Biochemist: A proline sits in a short loop between two strands of our target, a BON domain-containing protein from Motilibacter, and a 71-residue minibinder is modelled against it.

The target sequence is: MSNWLTTARGNLVNLEQCVSIYVEQVPSDGAWGLRAEVVAGPANTVLGLGRFADEASARLALDAVRKRVAGLTSAHLDLRDEPSNW

The starting binder is: SDYVDVIVPGGLSEEELLRAAERELRRRGLSDRDLRLRFDPQIGLFIAENDDVTVYIADSFDGALLRIVPN

In silico complex, binder last:
């Protein structure tokens, strides 16, 4: 019920309401993004959850999301924290 | 089910996003009323709305989507 994530901008997102969550390189500057497809009124759209300097960091964040959704971790996932705290 | 998507620069502040949404609504003749901003934590979006329209605001680091949905 309470699979929530605090995004890098400090906003809450309900992970159970995301259509998909994925890693993608940001075309404009080469950073790596953790992104979610969400429902925004009549259609889906893409939301940025976190921005990372390299692919490995973005994939660690995605792995943390997987663990939280699977119930393997119980602490609140906050992408503003250092990765060691995810 | 009719809506308009507008792309603006990413990383804008809440106030800048609200002003951008208001500007686009006036330009398109959809509303000249002020918008009220709220955050919907269920989907992680800001929503700017008034009696005439609902605007979904989705920030993606290299751009932000303003989805204008007439009420």
């Amino acid at each position: 019920m309470s699979n929530w994530l605090t995004t890098a901008r400090g906003n809450l997102v309900n992970l159970e309401q995301c259509v998909s969550i994925y890693v993608e390189q940001v075309p404009s500057d080469g950073a790596w993004g953790l992104r979610a497809e969400v429902v925004a009124g009549p259609a889906n759209t893409v939301l940025g959850l976190g921005r990372f300097a390299d692919e490995a960091s973005a994939r660690l964040a995605l792995d943390a999301v997987r663990k939280r959704v699977a119930g393997l971790t119980s602490a609140h996932l906050d992408l503003r924290d250092e990765p060691s705290n995810w | 089910s009719d809506y308009v998507d507008v792309i603006v620069p990413g990383g804008l502040s809440e106030e800048e996003l609200l002003r951008a949404a208001e500007r686009e609504l006036r330009r398109r003749g959809l509303s000249d009323r002020d918008l009220r901003l709220r955050f919907d934590p269920q989907i992680g979006l800001f929503i700017a709305e008034n009696d005439d329209v609902t605007v979904y605001i989705a920030d993606s680091f290299d751009g932000a989507l303003l989805r204008i949905v007439p009420n």

Structural biologist: That proline is the target's P42, and the site extends from its loop across the neighbouring strands. Every structure and binding effect here, however believable, is computed rather than measured.

Biochemist: The starting design is our baseline. What does R67I do, on the binder's fifth strand?

Structural biologist: Predicted binding is much weaker. R67 hydrogen-bonds to the backbone of the target's A40, A43 and N44 while lying against P42 and A43. Isoleucine has no side-chain donors, which probably explains why this candidate finds no reliable placement on the target.

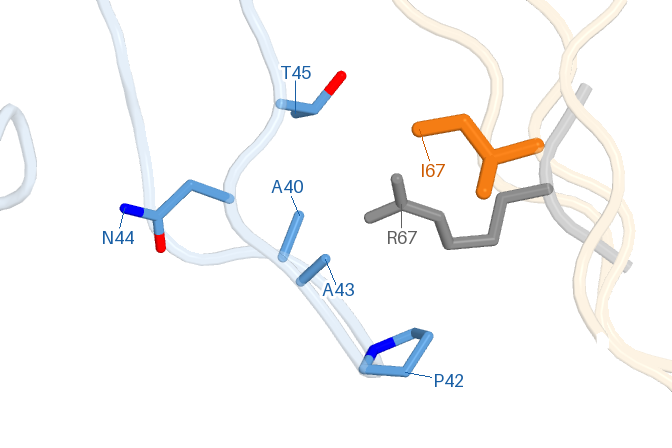
R67I near target A40, P42, A43, N44 and T45, with the old side chain gray, the new one orange and target residues blue. The close-ups each come from a single predicted structure, whose polar contacts are dashed; the text goes by what most predictions agree on, which may be fewer bonds.

Biochemist: And L45K, on the third strand?

Structural biologist: It makes predicted binding far weaker. L45 rests against the target's A40 and L47, whereas the lysine version cannot be positioned with confidence. Burying a charge against those nonpolar side chains is presumably costly.

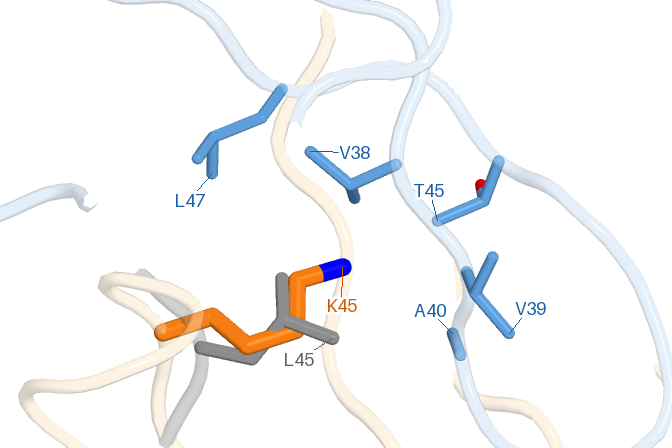
L45K laid onto the earlier pose, with target V38, V39, A40, T45 and L47.

Biochemist: What about F39S, on the second strand?

Structural biologist: Predicted binding is essentially unchanged. The ring's contacts with the target's N11 and L12 go, and serine makes no lasting replacement. The binder's P41 also loses its contact with W4 and its backbone hydrogen bond to N14, but the binder's G44 gains a backbone bond to L12, which may compensate. The baseline stays.

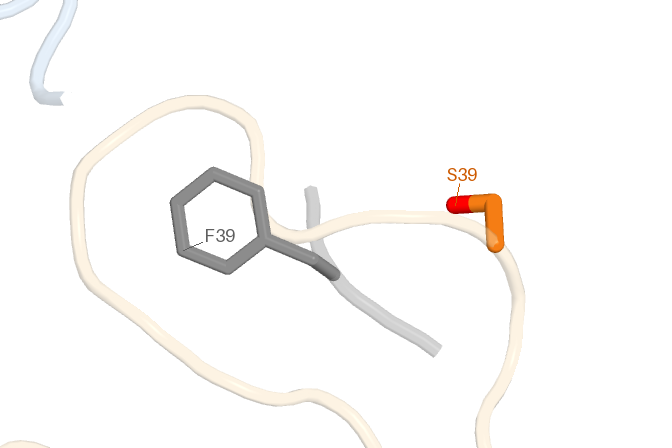
F39S with the old binder laid onto the new pose and no target residue close enough to draw.

Biochemist: How does D59S fare, on the fourth strand?

Structural biologist: Binding is predicted to be weaker. D59 lies against the target's R9, forms a salt bridge with it, and shares a backbone hydrogen bond with G48. Serine has only a hydrogen bond to R9. The binder's F61 picks up V26, G33 and R35, but that apparently cannot repay the lost charge pair and backbone link.

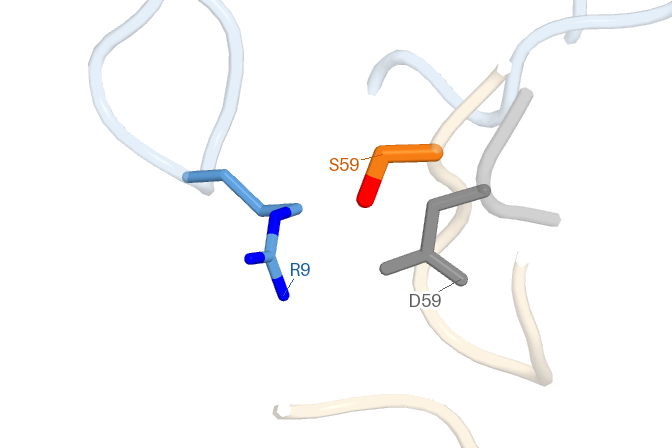
D59S beside target R9.

Biochemist: What happens with R67L?

Structural biologist: Predicted binding comes out much weaker, with no trustworthy bound arrangement. Leucine branches farther from the backbone than isoleucine, yet fares as poorly. That points to the arginine's missing hydrogen bonds to the target loop, rather than to branching.

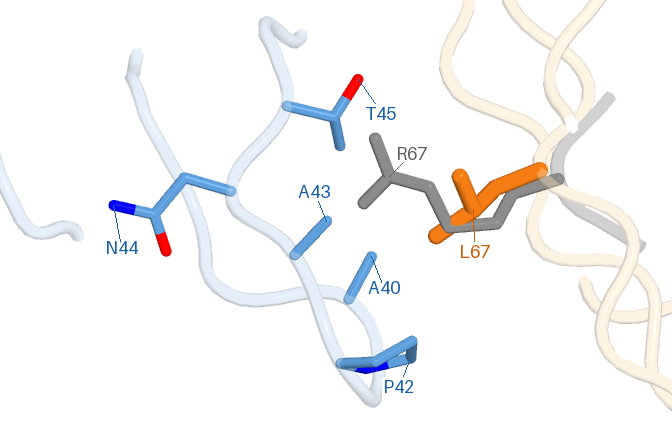
R67L with target A40, P42, A43, N44 and T45.

Biochemist: And G11A, in a binder loop?

Structural biologist: There is no real change in predicted binding, so the swap is not kept. Glycine and alanine both merely graze the target's R9. The bond from the binder's P41 to N14 drops out, as does the contact from its L65 to T45, without evident cost.

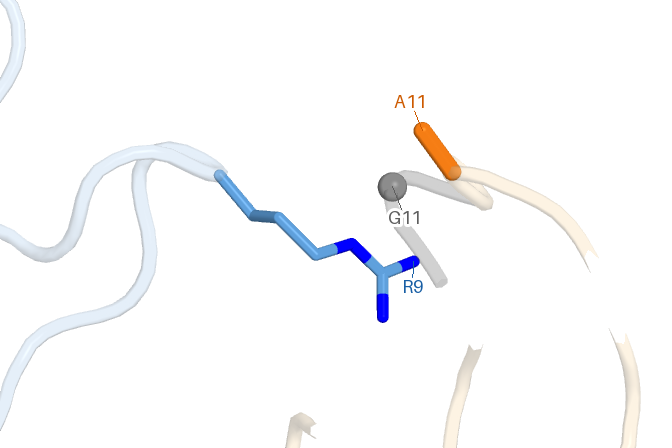
G11A beside target R9, with the old binder laid onto the new pose.

Biochemist: What comes of Q42F, in the loop after the binder's second strand?

Structural biologist: Predicted binding stays about level. Glutamine brushes the target's W4, N14 and Q17, while phenylalanine settles against Q17. A ring may gain little from so polar a partner, and the baseline stands.

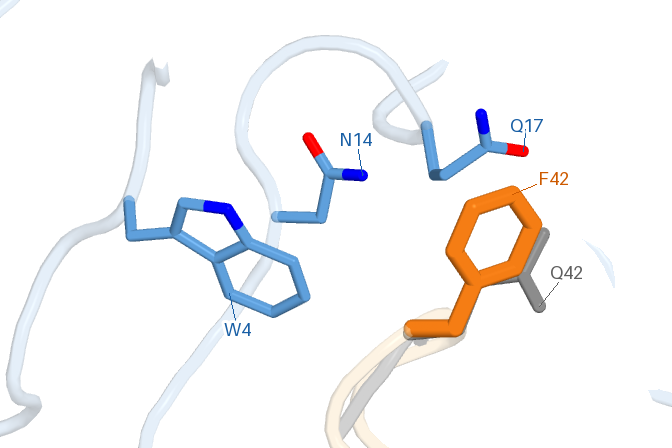
Q42F with target W4, N14 and Q17.

Biochemist: What about V69G, on the fifth strand?

Structural biologist: Far weaker binding is predicted, and the binder's position becomes uncertain. V69 presses on the target's P42, as do the binder's Y3 and R67. Glycine removes that nonpolar cover and may also loosen the strand that carries R67.

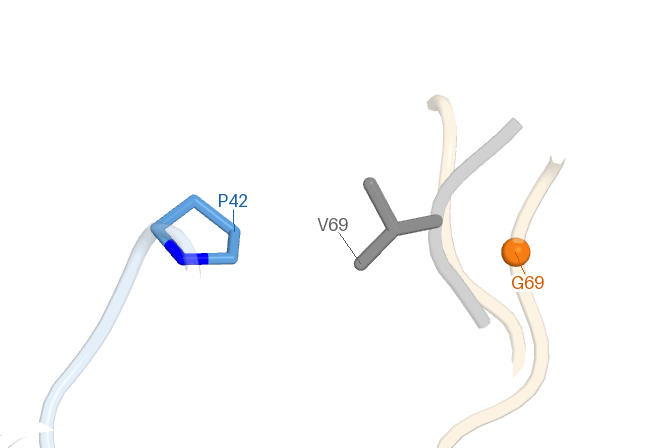
V69G beside target P42.

Biochemist: How does R67Q compare?

Structural biologist: Predicted binding is weaker, though it falls less than with isoleucine or leucine. Glutamine still touches the target's P42 but makes none of arginine's backbone hydrogen bonds, perhaps because it is shorter. Contacts shift elsewhere too: the binder's I43 gains the target's A40 while Y56 loses it. Being polar seems not to be enough here.

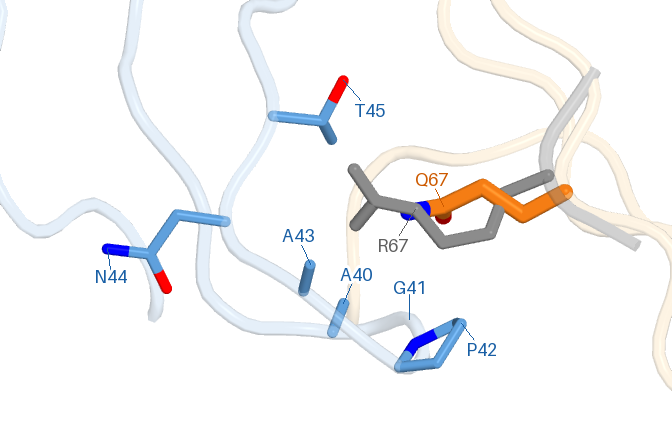
R67Q with target A40, G41, P42, A43, N44 and T45.

Biochemist: And Y56V, on the fourth strand?

Structural biologist: That swap weakens predicted binding. Tyrosine spans the target's A40 and G41, while valine reaches only A40. Glycine leaves its backbone exposed, and a broad, flat ring is probably better suited to covering it.

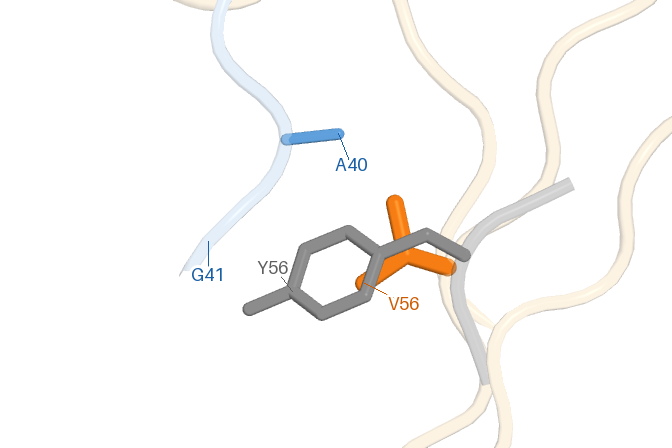
Y56V with target A40 and G41.

Biochemist: What does I43V do, in the loop before the binder's third strand?

Structural biologist: Predicted binding is stronger, and this candidate becomes the baseline. Isoleucine skims the target's V38, V39 and L47; valine skims V13, Q17, V38 and V39. Losing one carbon may let the loop sit more comfortably, but such light contacts do not really explain the gain.

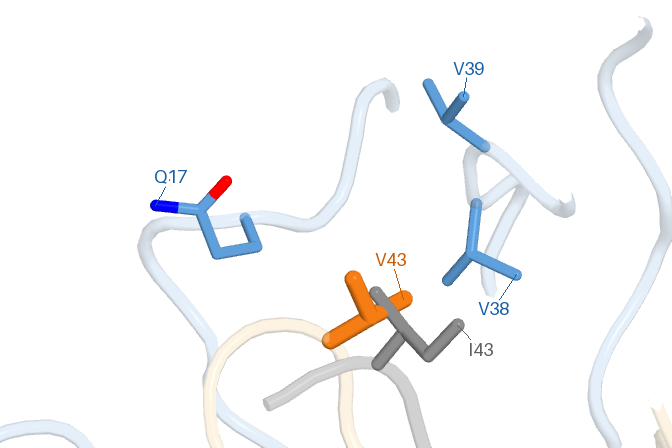
I43V with target Q17, V38 and V39.

Biochemist: With V43 in place, what about P41T in the same loop?

Structural biologist: Binding is expected to be weaker than the baseline's. Both residues lean on the target's W4. The binder's L65 loses T45, but that also happens with neutral swaps, so the contacts offer little explanation. Proline's rigid ring may help shape the loop.

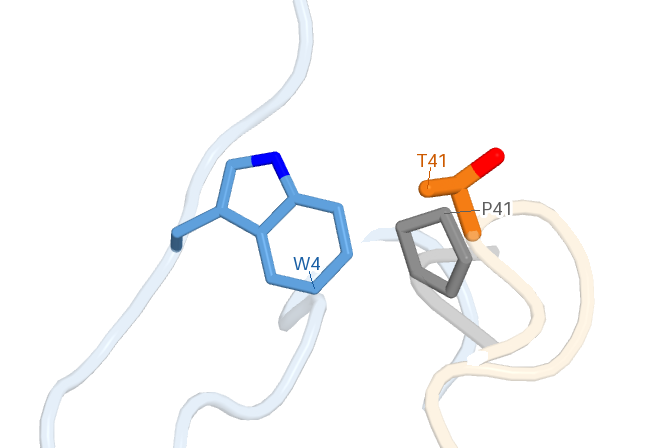
P41T beside target W4.

Biochemist: And F39Y, on the second strand?

Structural biologist: This gives stronger predicted binding and is carried forward alongside I43V. In the baseline it replaces, F39 rests only on the target's L12. Tyrosine contacts both N11 and L12 and hydrogen-bonds to the L12 backbone. Since serine here is roughly neutral, the benefit likely comes from a hydroxyl held far enough out to reach that backbone. It comes despite the binder's D62 losing a hydrogen bond to S28, and L65 losing T45.

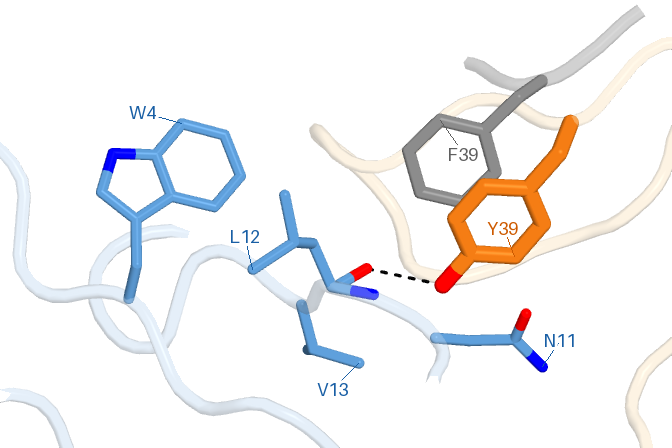
F39Y with target W4, N11, L12 and V13.

Biochemist: What happens with F46M, on the third strand?

Structural biologist: Predicted binding becomes much weaker. F46 only glances off the target's N11, and methionine keeps no consistent contact, which hardly accounts for so large a drop. The ring may support the binder's own fold.

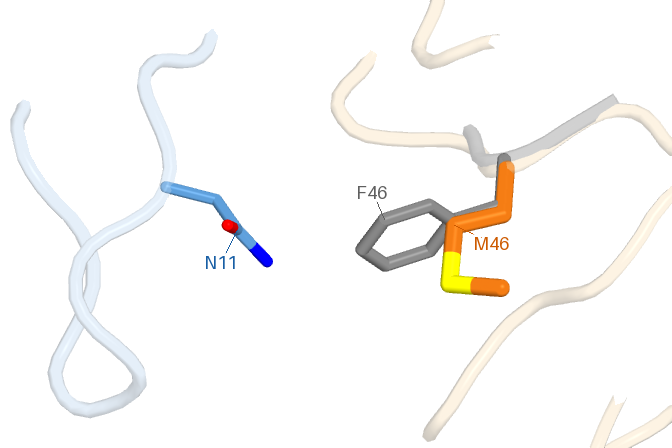
F46M beside target N11.

Biochemist: How about R67F?

Structural biologist: The prediction is for far weaker binding, without a dependable placement. A ring could in principle stack on the target's P42, but it cannot donate arginine's hydrogen bonds to A40, A43 and N44. All the replacements at this position lack those bonds, which is the likeliest common cause.

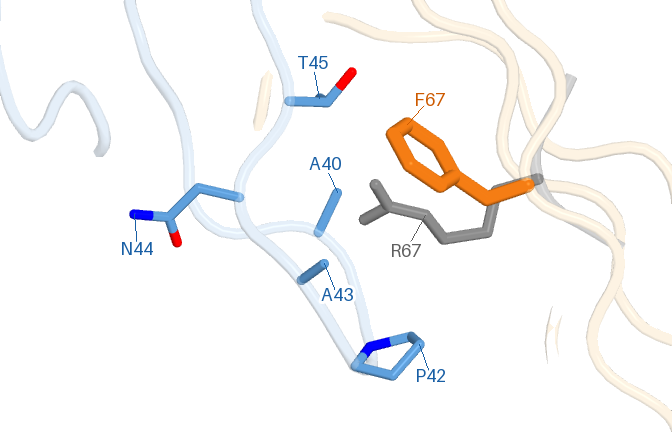
R67F with target A40, P42, A43, N44 and T45.

Biochemist: And G44M, on the third strand?

Structural biologist: It leaves predicted binding much weaker. Glycine lies just within reach of the target's V13 and L47, while methionine presses into V13, N14, Q17 and V38. The binder's F46 gains R9, but its P41 loses both L12 and the backbone bond to N14, and its Y3 loses P42. The added bulk seems to wedge the binder out of position, so more contact at one residue need not help the whole.

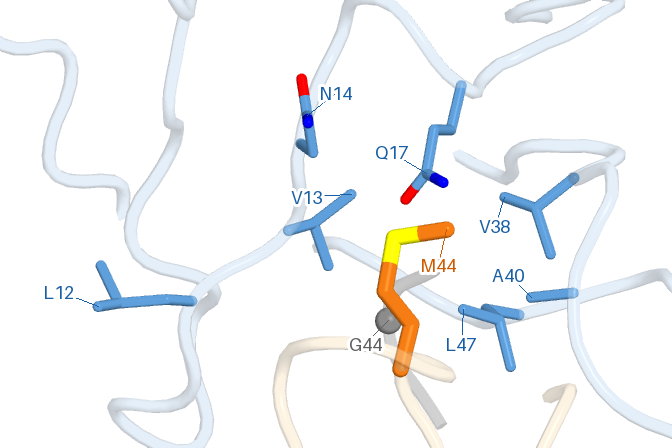
G44M with target L12, V13, N14, Q17, V38, A40 and L47.

Biochemist: What does S60Q do, in the loop after the fourth strand?

Structural biologist: Predicted binding grows stronger, and the swap joins the baseline. Serine sits at the fringe of the target's R35, L47 and G48. The longer glutamine lies against V46 and hydrogen-bonds to its backbone. Next door, the binder's F61 gains contacts with A8 and R9, plus a hydrogen bond from its backbone to R9, so the whole loop may be better seated.

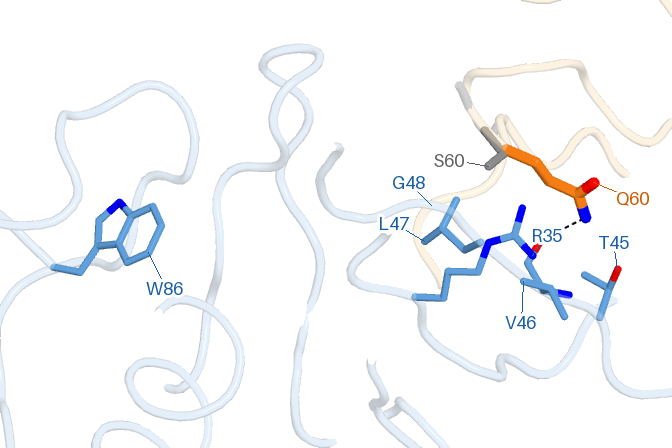
S60Q with target R35, T45, V46, L47, G48 and W86.

Biochemist: Which design is best overall?

Structural biologist: The one carrying F39Y/I43V/S60Q. Its predicted binding is far stronger than the starting design's, and its interface is modelled with confidence.

Its sequence is: SDYVDVIVPGGLSEEELLRAAERELRRRGLSDRDLRLRYDPQVGLFIAENDDVTVYIADQFDGALLRIVPN

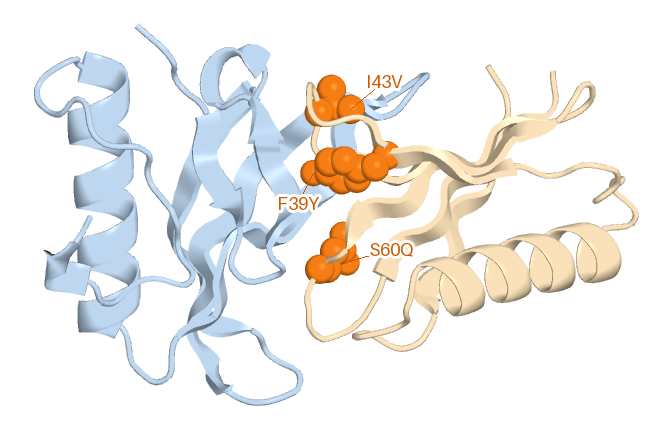
The final complex, with the target pale blue, the binder pale orange and the side chains that differ from the start as orange spheres.

Biochemist: So what does this target want from a binder?

Structural biologist: The predictions favor a close hold on the target's loop around P42. On the binder, that means arginine at 67 to bond with the backbone of A40, A43 and N44, valine at 69 against the proline, a broad ring at 56 over A40 and G41, and nonpolar leucine at 45 against V38 and A40.

Farther along, they favor aspartate at 59 to pair with the target's R9, and side chains long enough to hydrogen-bond to its backbone: tyrosine at 39 for L12 and glutamine at 60 for V46. The binder's Y3, F61 and D62 also make contacts, the last a salt bridge with R35, but no swap tests them. Proline at 41, valine at 43, glycine at 44 and phenylalanine at 46 are preferred too, possibly for shape and fit, while 11 and 42 tolerate the swaps tried.

The predictions argue against replacing R67, putting a positive charge at 45, adding bulk at 44, removing the charge at 59, or trimming the side chains at 46, 56 and 69.